Designing a minibinder for a Clostridium DUF4325 domain-containing protein

Target: MKIINLGKCKKSESKVLSGRDVGIKWRKNFELNKIDNLDDEIEIIVPDDLYSINISFFLGLFGDSVRALGAEGFKNKYKFKCDDFLKKNIDKYIDKALRTSDILKG

Starting binder: SEEEEEEEAAELLIDFFASYLQNVLDYDDDYANKILNDNKDKIKKIKSFDEIEKFLSSLSESVDEDELYYMRKFMKKEGVKFDDDDEEDN

Modelled complex:
């Protein structure tokens, strides 16, 4: 089992991970395209000194994994270790990644 | 210093509101950042949970109470306190 701790992505003063292009940068750094082709389960740690992962960062980092694996496949492969409130948000992010692009803000 | 502590609290509130705008209200991060920059001075003046809720109410007709509860829980864990906060057992 591989373990990825998202605390590594944190800027020193910030309590949130944000930015689609920041997520894309870390996706490349973690080599998730390769990992998605492996059978291994991946544990994702969101340390308790992070308040949240914003949807923009989630979509940059994991959006392609959700689309490639489907919602069930992604959840079976990627095990999030974090506050239960964040787990509920991650479930919403997975749904939004699959619905994509149609929703306008405002 | 007091001024430095107020700026640190304001930066934390910016993070909370960025999360709320994107995760609850579904704004993209560029537009969420624009809203926060346009309201930076107002956010700096927030000194209470009532004012946090009033700010969130200005963004939408209803406030997500689960998010507000999580926000307050995280602030207590980090040692951040506001004027109208509940007295903590010390």
């Amino acid at each position: 089992m591989k373990i990825i701790n998202l605390g590594k992505c944190k800027k020193s003063e910030s309590k949130v991970l944000s930015g689609r292009d920041v997520g894309i940068k870390w996706r490349k750094n973690f080599e998730l395209n390769k990992i998605d082709n492996l059978d291994d389960e991946i544990e994702i740690i969101v340390p308790d000194d992070l308040y949240s992962i914003n949807i923009s960062f989630f979509l940059g980092l994991f959006g392609d994994s959700v689309r490639a694996l489907g919602a069930e496949g992604f959840k079976n492969k990627y095990k999030f270790k974090c506050d239960d409130f964040l787990k509920k948000n991650i479930d919403k992010y997975i749904d939004k990644a699959l619905r994509t692009s149609d929703i306008l803000k405002g | 210093s007091e001024e430095e502590e107020e700026e640190e609290a304001a930066e934390l509130l910016i993070d909370f509101f960025a999360s709320y705008l994107q995760n609850v209200l579904d704004y993209d991060d560029d537009y969420a950042n624009k809203i926060l920059n346009d309201n930076k001075d107002k956010i700096k003046k927030i000194k209470s949970f009532d004012e946090i809720e009033k700010f969130l109410s200005s963004l939408s007709e209803s406030v997500d109470e689960d998010e507000l509860y999580y926000m307050r829980k995280f602030m207590k864990k980090e040692g951040v306190k506001f004027d109208d906060d509940d007295e903590e057992d010390n």

All structures here are computed, and every effect on binding is judged from those models rather than measured.

1. The first parent is the starting binder. Its E67 hydrogen-bonds to target Y51 and touches F85, while its M71 rests against Y51. Would I expect to regret ordering E to P at position 67 with M to Y at position 71, both in helix 4? Prediction: probably; binding gets far worse. No reliable complex emerges. Proline cannot make the glutamate's hydrogen bond and may distort the helix, though tyrosine's bulk could also contribute.

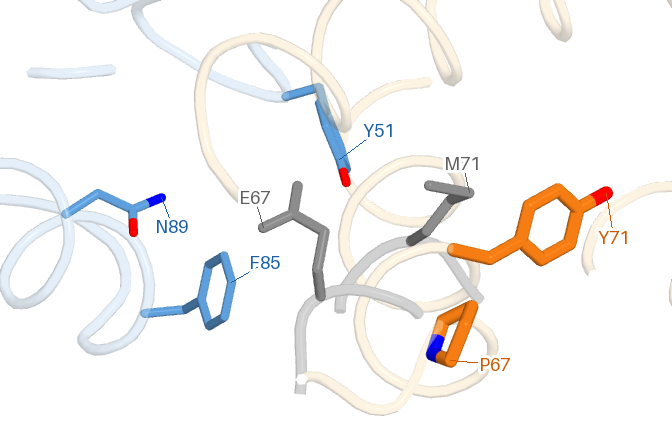
E to P at 67 and M to Y at 71, overlaid on the parent's pose near target Y51 and F85, with old side chains gray, new ones orange and target residues blue. Only one of the repeated predictions is pictured each time, with dashes for its possible hydrogen bonds; the text counts only contacts that most of the models share.

2. Binder N23, in helix 1, hydrogen-bonds to target S52, N54, Y93 and the I55 backbone. Would N to S at position 23, with M to W at position 71 beside target Y51, be predicted to bind less well than the parent? Prediction: yes, far less well. The model finds no dependable placement. Serine may be too short for that network, or tryptophan too large.

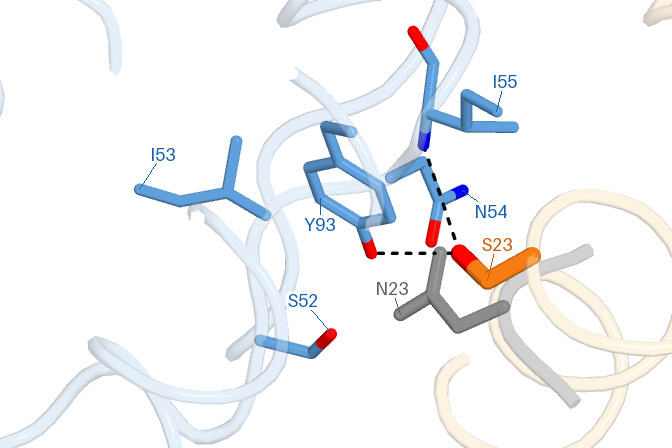
N to S at 23, with target S52, N54, I55 and Y93.

3. In helix 4, binder M71 contacts target Y51, and binder E78 forms a salt bridge with target K15. Does M to I at position 71 with E to K at position 78 hurt or help modelled binding? Prediction: it hurts greatly. Docking becomes uncertain. Lysine would face a like charge, and branched isoleucine may fit poorly.

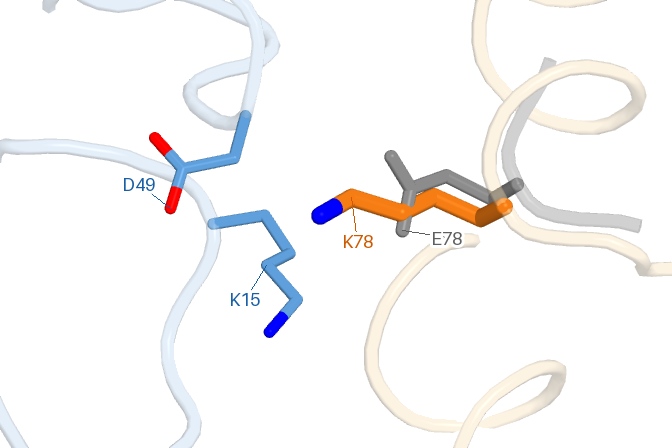
E to K at 78, with target K15 and D49.

4. Binder N23 holds its hydrogen-bond network, and the binder's loop residue D26 pairs with target K96. Does N to D at position 23 with D to E at position 26 sacrifice predicted strength? Prediction: yes, a great deal. No trustworthy complex forms. Aspartate lacks asparagine's hydrogen-bond donor and glutamate lengthens the salt-bridging side chain; either could matter.

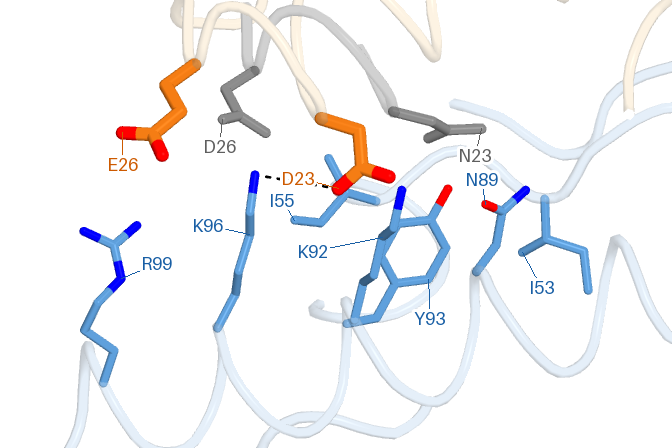
N to D at 23 and D to E at 26, with target I55, Y93 and K96.

5. Binder S19, in helix 1, touches target Y51 and hydrogen-bonds to S52 and N54; binder E78 pairs with target K15. Am I likely to regret S to R at position 19 with E to W at position 78? Prediction: probably; binding gets worse. Arginine contacts target Y51 and bonds to S52 and N89, while tryptophan lies against K15 and D49 without a salt bridge. Hydrogen bonds from binder Q22, N23 and E67 to target S18, N54 and Y51, respectively, vanish, suggesting that the added bulk disturbs neighbors.

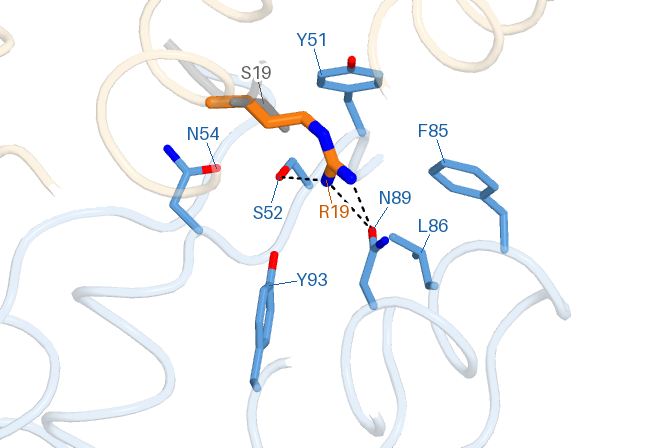
S to R at 19, with target Y51, S52, N54 and N89.

6. Binder D15, in helix 1, bonds to the target's K15 backbone and touches V16. Binder Y70, in helix 4, bonds to the target's Y51 backbone and contacts Y51, D83, F85 and L86. Would D to Y at position 15 with Y to I at position 70 be expected to bind less well? Prediction: yes, much less well. The binder has no convincing position. Both backbone bonds may be at risk, and isoleucine offers no ring to the aromatic patch.

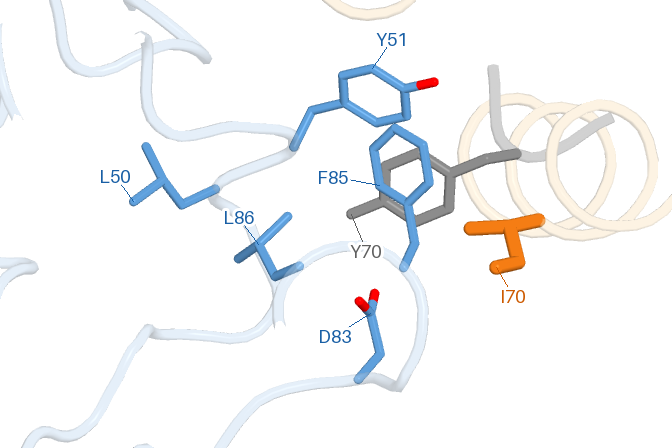
Y to I at 70, with target Y51, D83, F85 and L86.

7. Binder N23 bonds around target S52 to I55, and binder D29, in helix 2, touches target S56. Does N to L at position 23 with D to G at position 29 hurt or help in the model? Prediction: it hurts badly. The complex is left unresolved. Leucine's side chain cannot hydrogen-bond, and glycine may loosen the helix.

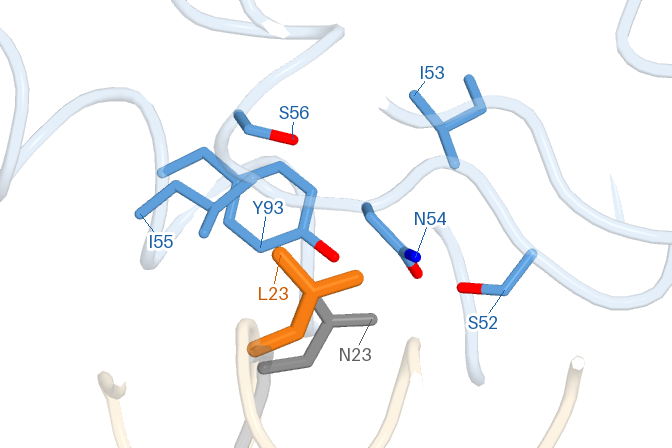
N to L at 23, overlaid on the parent's pose near target S52, N54, I55 and Y93.

8. Binder F16, in helix 1, leans on target Y51, and binder K77, in helix 4, bonds to the target's D48 backbone. Does F to L at position 16 with K to Y at position 77 sacrifice computed strength? Prediction: yes, heavily. No credible arrangement appears. Tyrosine may not reproduce lysine's flexible reach, but leucine's share of the loss is unknown.

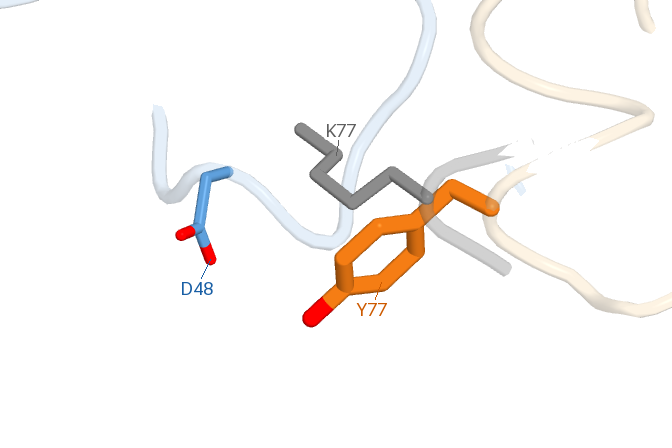
K to Y at 77, overlaid on the parent's pose near target D48.

9. Binder D29 sits against target S56. Would I expect to regret D to E at position 29? Prediction: not really; binding is about unchanged. The longer glutamate bonds to target S18 and the G19 backbone, while binder Q22 loses its bond to S18. The exchange seems to even out, and the parent is kept.

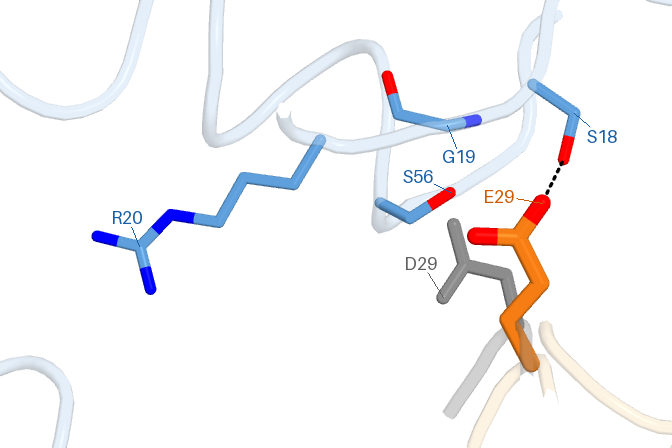
D to E at 29, with target S18, G19 and S56.

10. Binder D26 makes a salt bridge with target K96. Would D to K at position 26 be predicted to bind less well than the parent? Prediction: yes, far less well. This substitution alone leaves the model unsure where the binder sits, probably because attraction to K96 becomes repulsion.

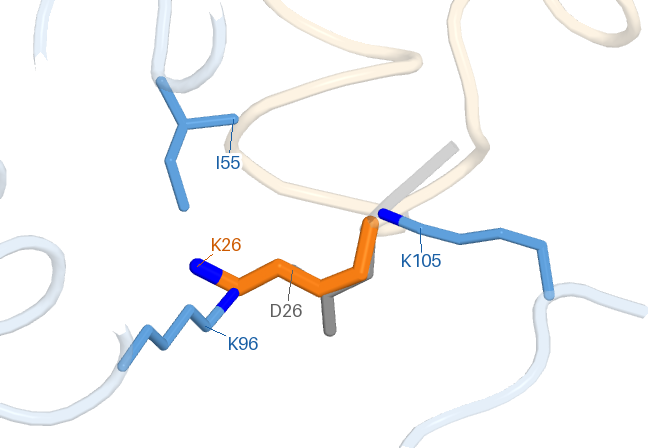
D to K at 26, overlaid on the parent's pose near target K96 and K105.

11. The binder's loop residue Y27 has no lasting target contact, whereas its F74, in helix 4, nestles among target K15, D49, L50 and Y51. Does Y to S at position 27 with F to W at position 74 hurt or help modelled binding? Prediction: it hurts severely. No reliable docking results. Tryptophan may overfill the site, or losing tyrosine may unsettle the binder's fold.

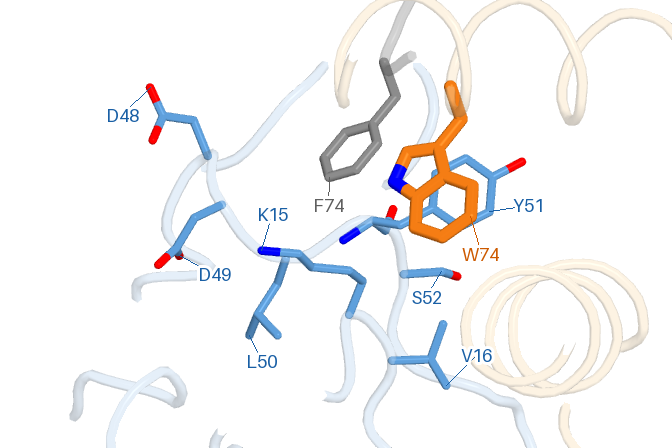
F to W at 74, overlaid on the parent's pose near target K15, D49, L50 and Y51.

12. In helix 1, binder F16 contacts target Y51, and binder A18 only grazes target N54. Does F to M at position 16 with A to H at position 18 sacrifice predicted strength? Prediction: no, strength improves. Methionine keeps the Y51 contact and histidine hydrogen-bonds to N54, although binder Q22 and N23 lose contacts with N54, and Q22 its bond to target S18. Flexible packing or the new bond could explain the gain. This variant becomes the parent.

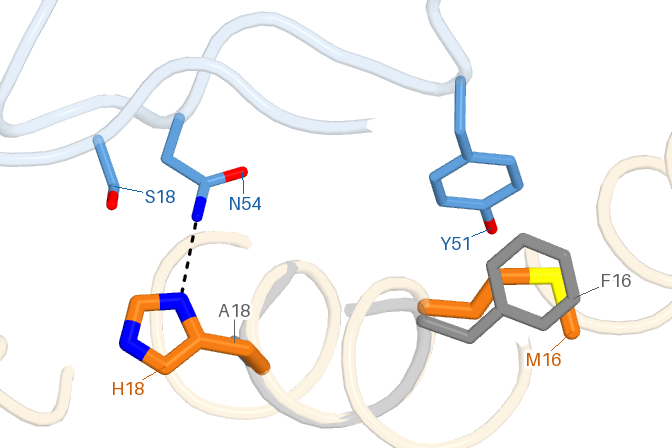
F to M at 16 and A to H at 18, with target S18, Y51 and N54.

13. Binder S19 still touches target Y51 and bonds to S52 and N54. Am I likely to regret S to H at position 19? Prediction: probably; binding gets worse. Histidine contacts Y51 and bonds to S52, but not N54. Binder D29 and E67 also lose their bonds to target S56 and Y51. As with arginine, the space seems too tight.

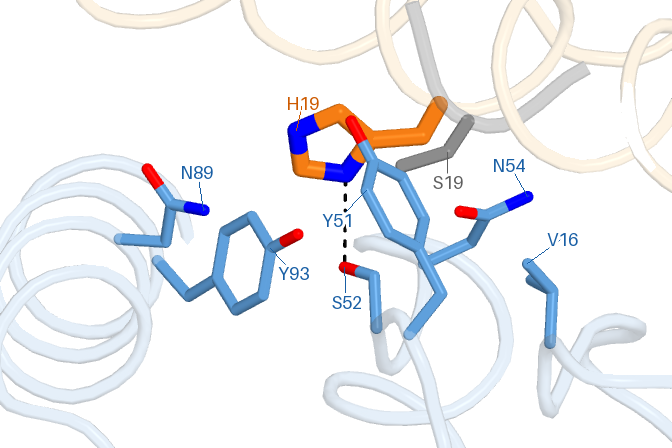
S to H at 19, with target Y51, S52 and N54.

14. Binder F74 lies against target D49, L50 and Y51, and binder K77 bonds to the target's D48 backbone. Would F to I at position 74 with K to G at position 77 be expected to bind less well? Prediction: yes, much less well. The binder docks differently, with isoleucine against target V16 and S52 and glycine making no stable contact. Together, the substitutions apparently release helix 4 from its site.

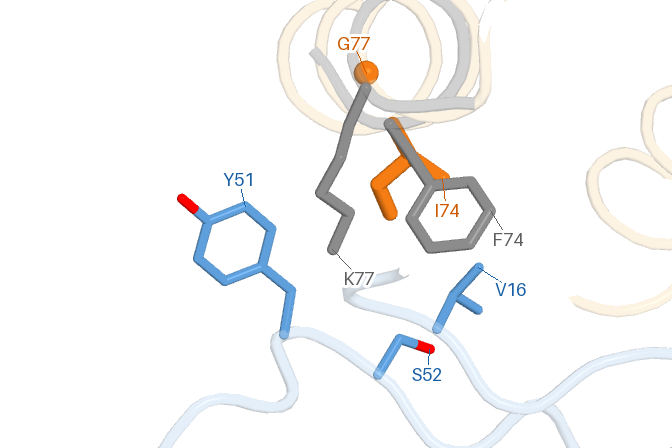
F to I at 74 and K to G at 77, with the parent overlaid on the new pose near target V16, Y51 and S52.

15. Binder L12, in helix 1, rests on target K15. Does L to P at position 12 hurt or help in the model? Prediction: it hurts greatly. Proline hardly reaches K15. It probably both removes nonpolar contact with the lysine's chain and strains the helix.

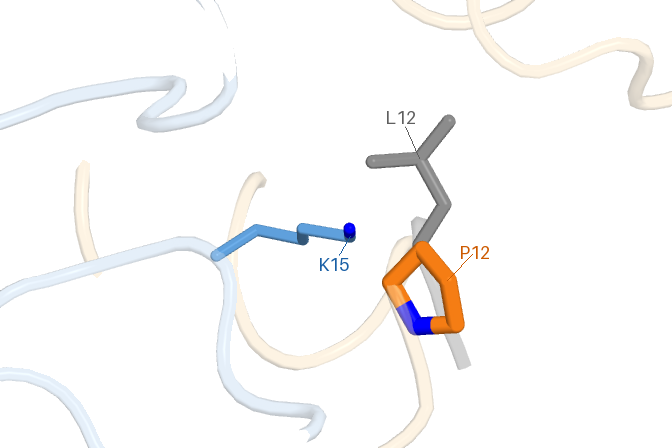
L to P at 12, with target K15.

16. Binder S19 contacts target Y51 and bonds to S52 and N54. Does S to A at position 19 sacrifice computed strength? Prediction: no, strength improves. Alanine keeps only the Y51 contact. Binder D29 gains contact with target G19, while binder H18 loses its bond to target N54 and binder Y70 leaves target D83. Small size and helix preference may matter more here than hydrogen bonding. This variant is the new parent.

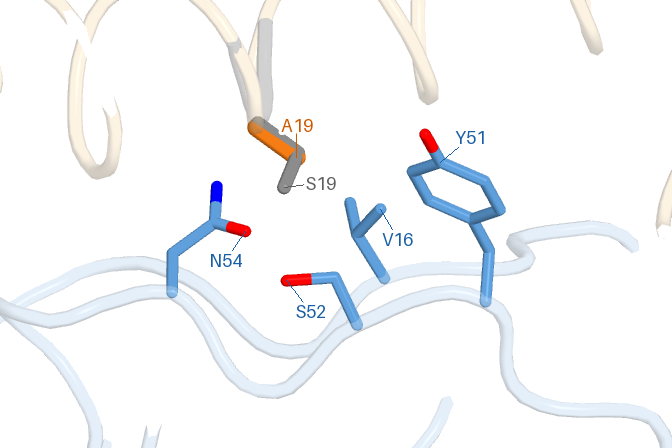
S to A at 19, with target Y51, S52 and N54.

17. Binder F49, in helix 3, makes no consistent target contact; binder Y70 bonds to the target's Y51 backbone and touches Y51, F85 and L86. Would I expect to regret F to W at position 49 with Y to H at position 70? Prediction: no, binding improves. Tryptophan stays off the interface, and histidine keeps the backbone bond and the Y51 and F85 contacts. The L86 contact goes, as do binder D15's packing against target K15 and binder K73's salt bridge to target D83. The contacts do not explain the gain, and neither substitution can be singled out. Both are kept.

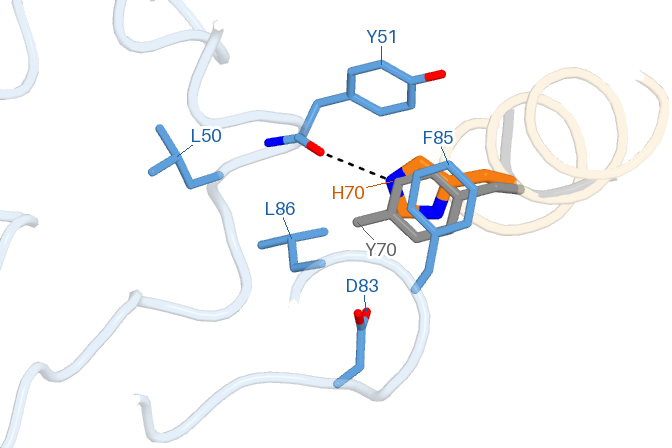
Y to H at 70, with target Y51, D83, F85 and L86.

That last variant is the best overall, carrying M16, H18, A19, W49 and H70. It has a confidently modelled interface and is predicted to bind far better than the starting binder.

Final binder: SEEEEEEEAAELLIDMFHAYLQNVLDYDDDYANKILNDNKDKIKKIKSWDEIEKFLSSLSESVDEDELYHMRKFMKKEGVKFDDDDEEDN

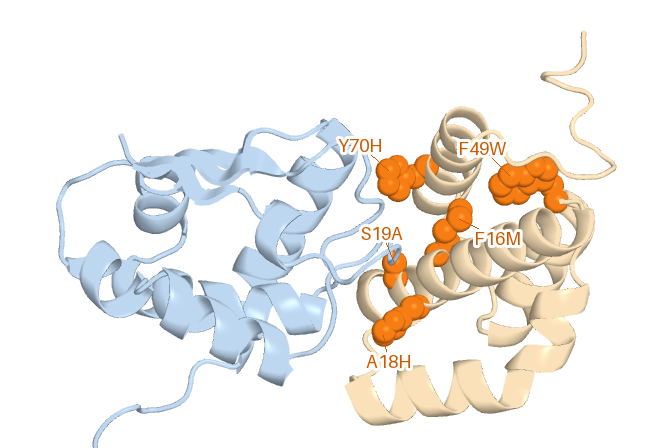
The whole final complex, with the target pale blue, the binder pale orange and side chains that differ from the start as orange spheres.

The predictions favor a binder that surrounds target Y51 from helices 1 and 4: nonpolar side chains at binder positions 16, 71 and 74, a small one at 19, glutamate at 67, and at 70 a ring that can hydrogen-bond to the target backbone. Alanine at 19 is the one gain traced to a single substitution.

Around that center, the favored design keeps binder N23 bonded to target S52, I55 and Y93, binder K77 on the target's D48 backbone, and binder L12 and D15 against target K15. Acidic binder residues D26, D66 and E78 meet target K96, K88 and K15, and position 29 accepts either aspartate or glutamate.

The predictions most clearly disfavor bulk at binder position 19, lysine at 26 and proline at 12. Replacing binder N23, E67, M71, F74, K77 or E78 also fares poorly, but always alongside another substitution, so their individual importance remains an inference.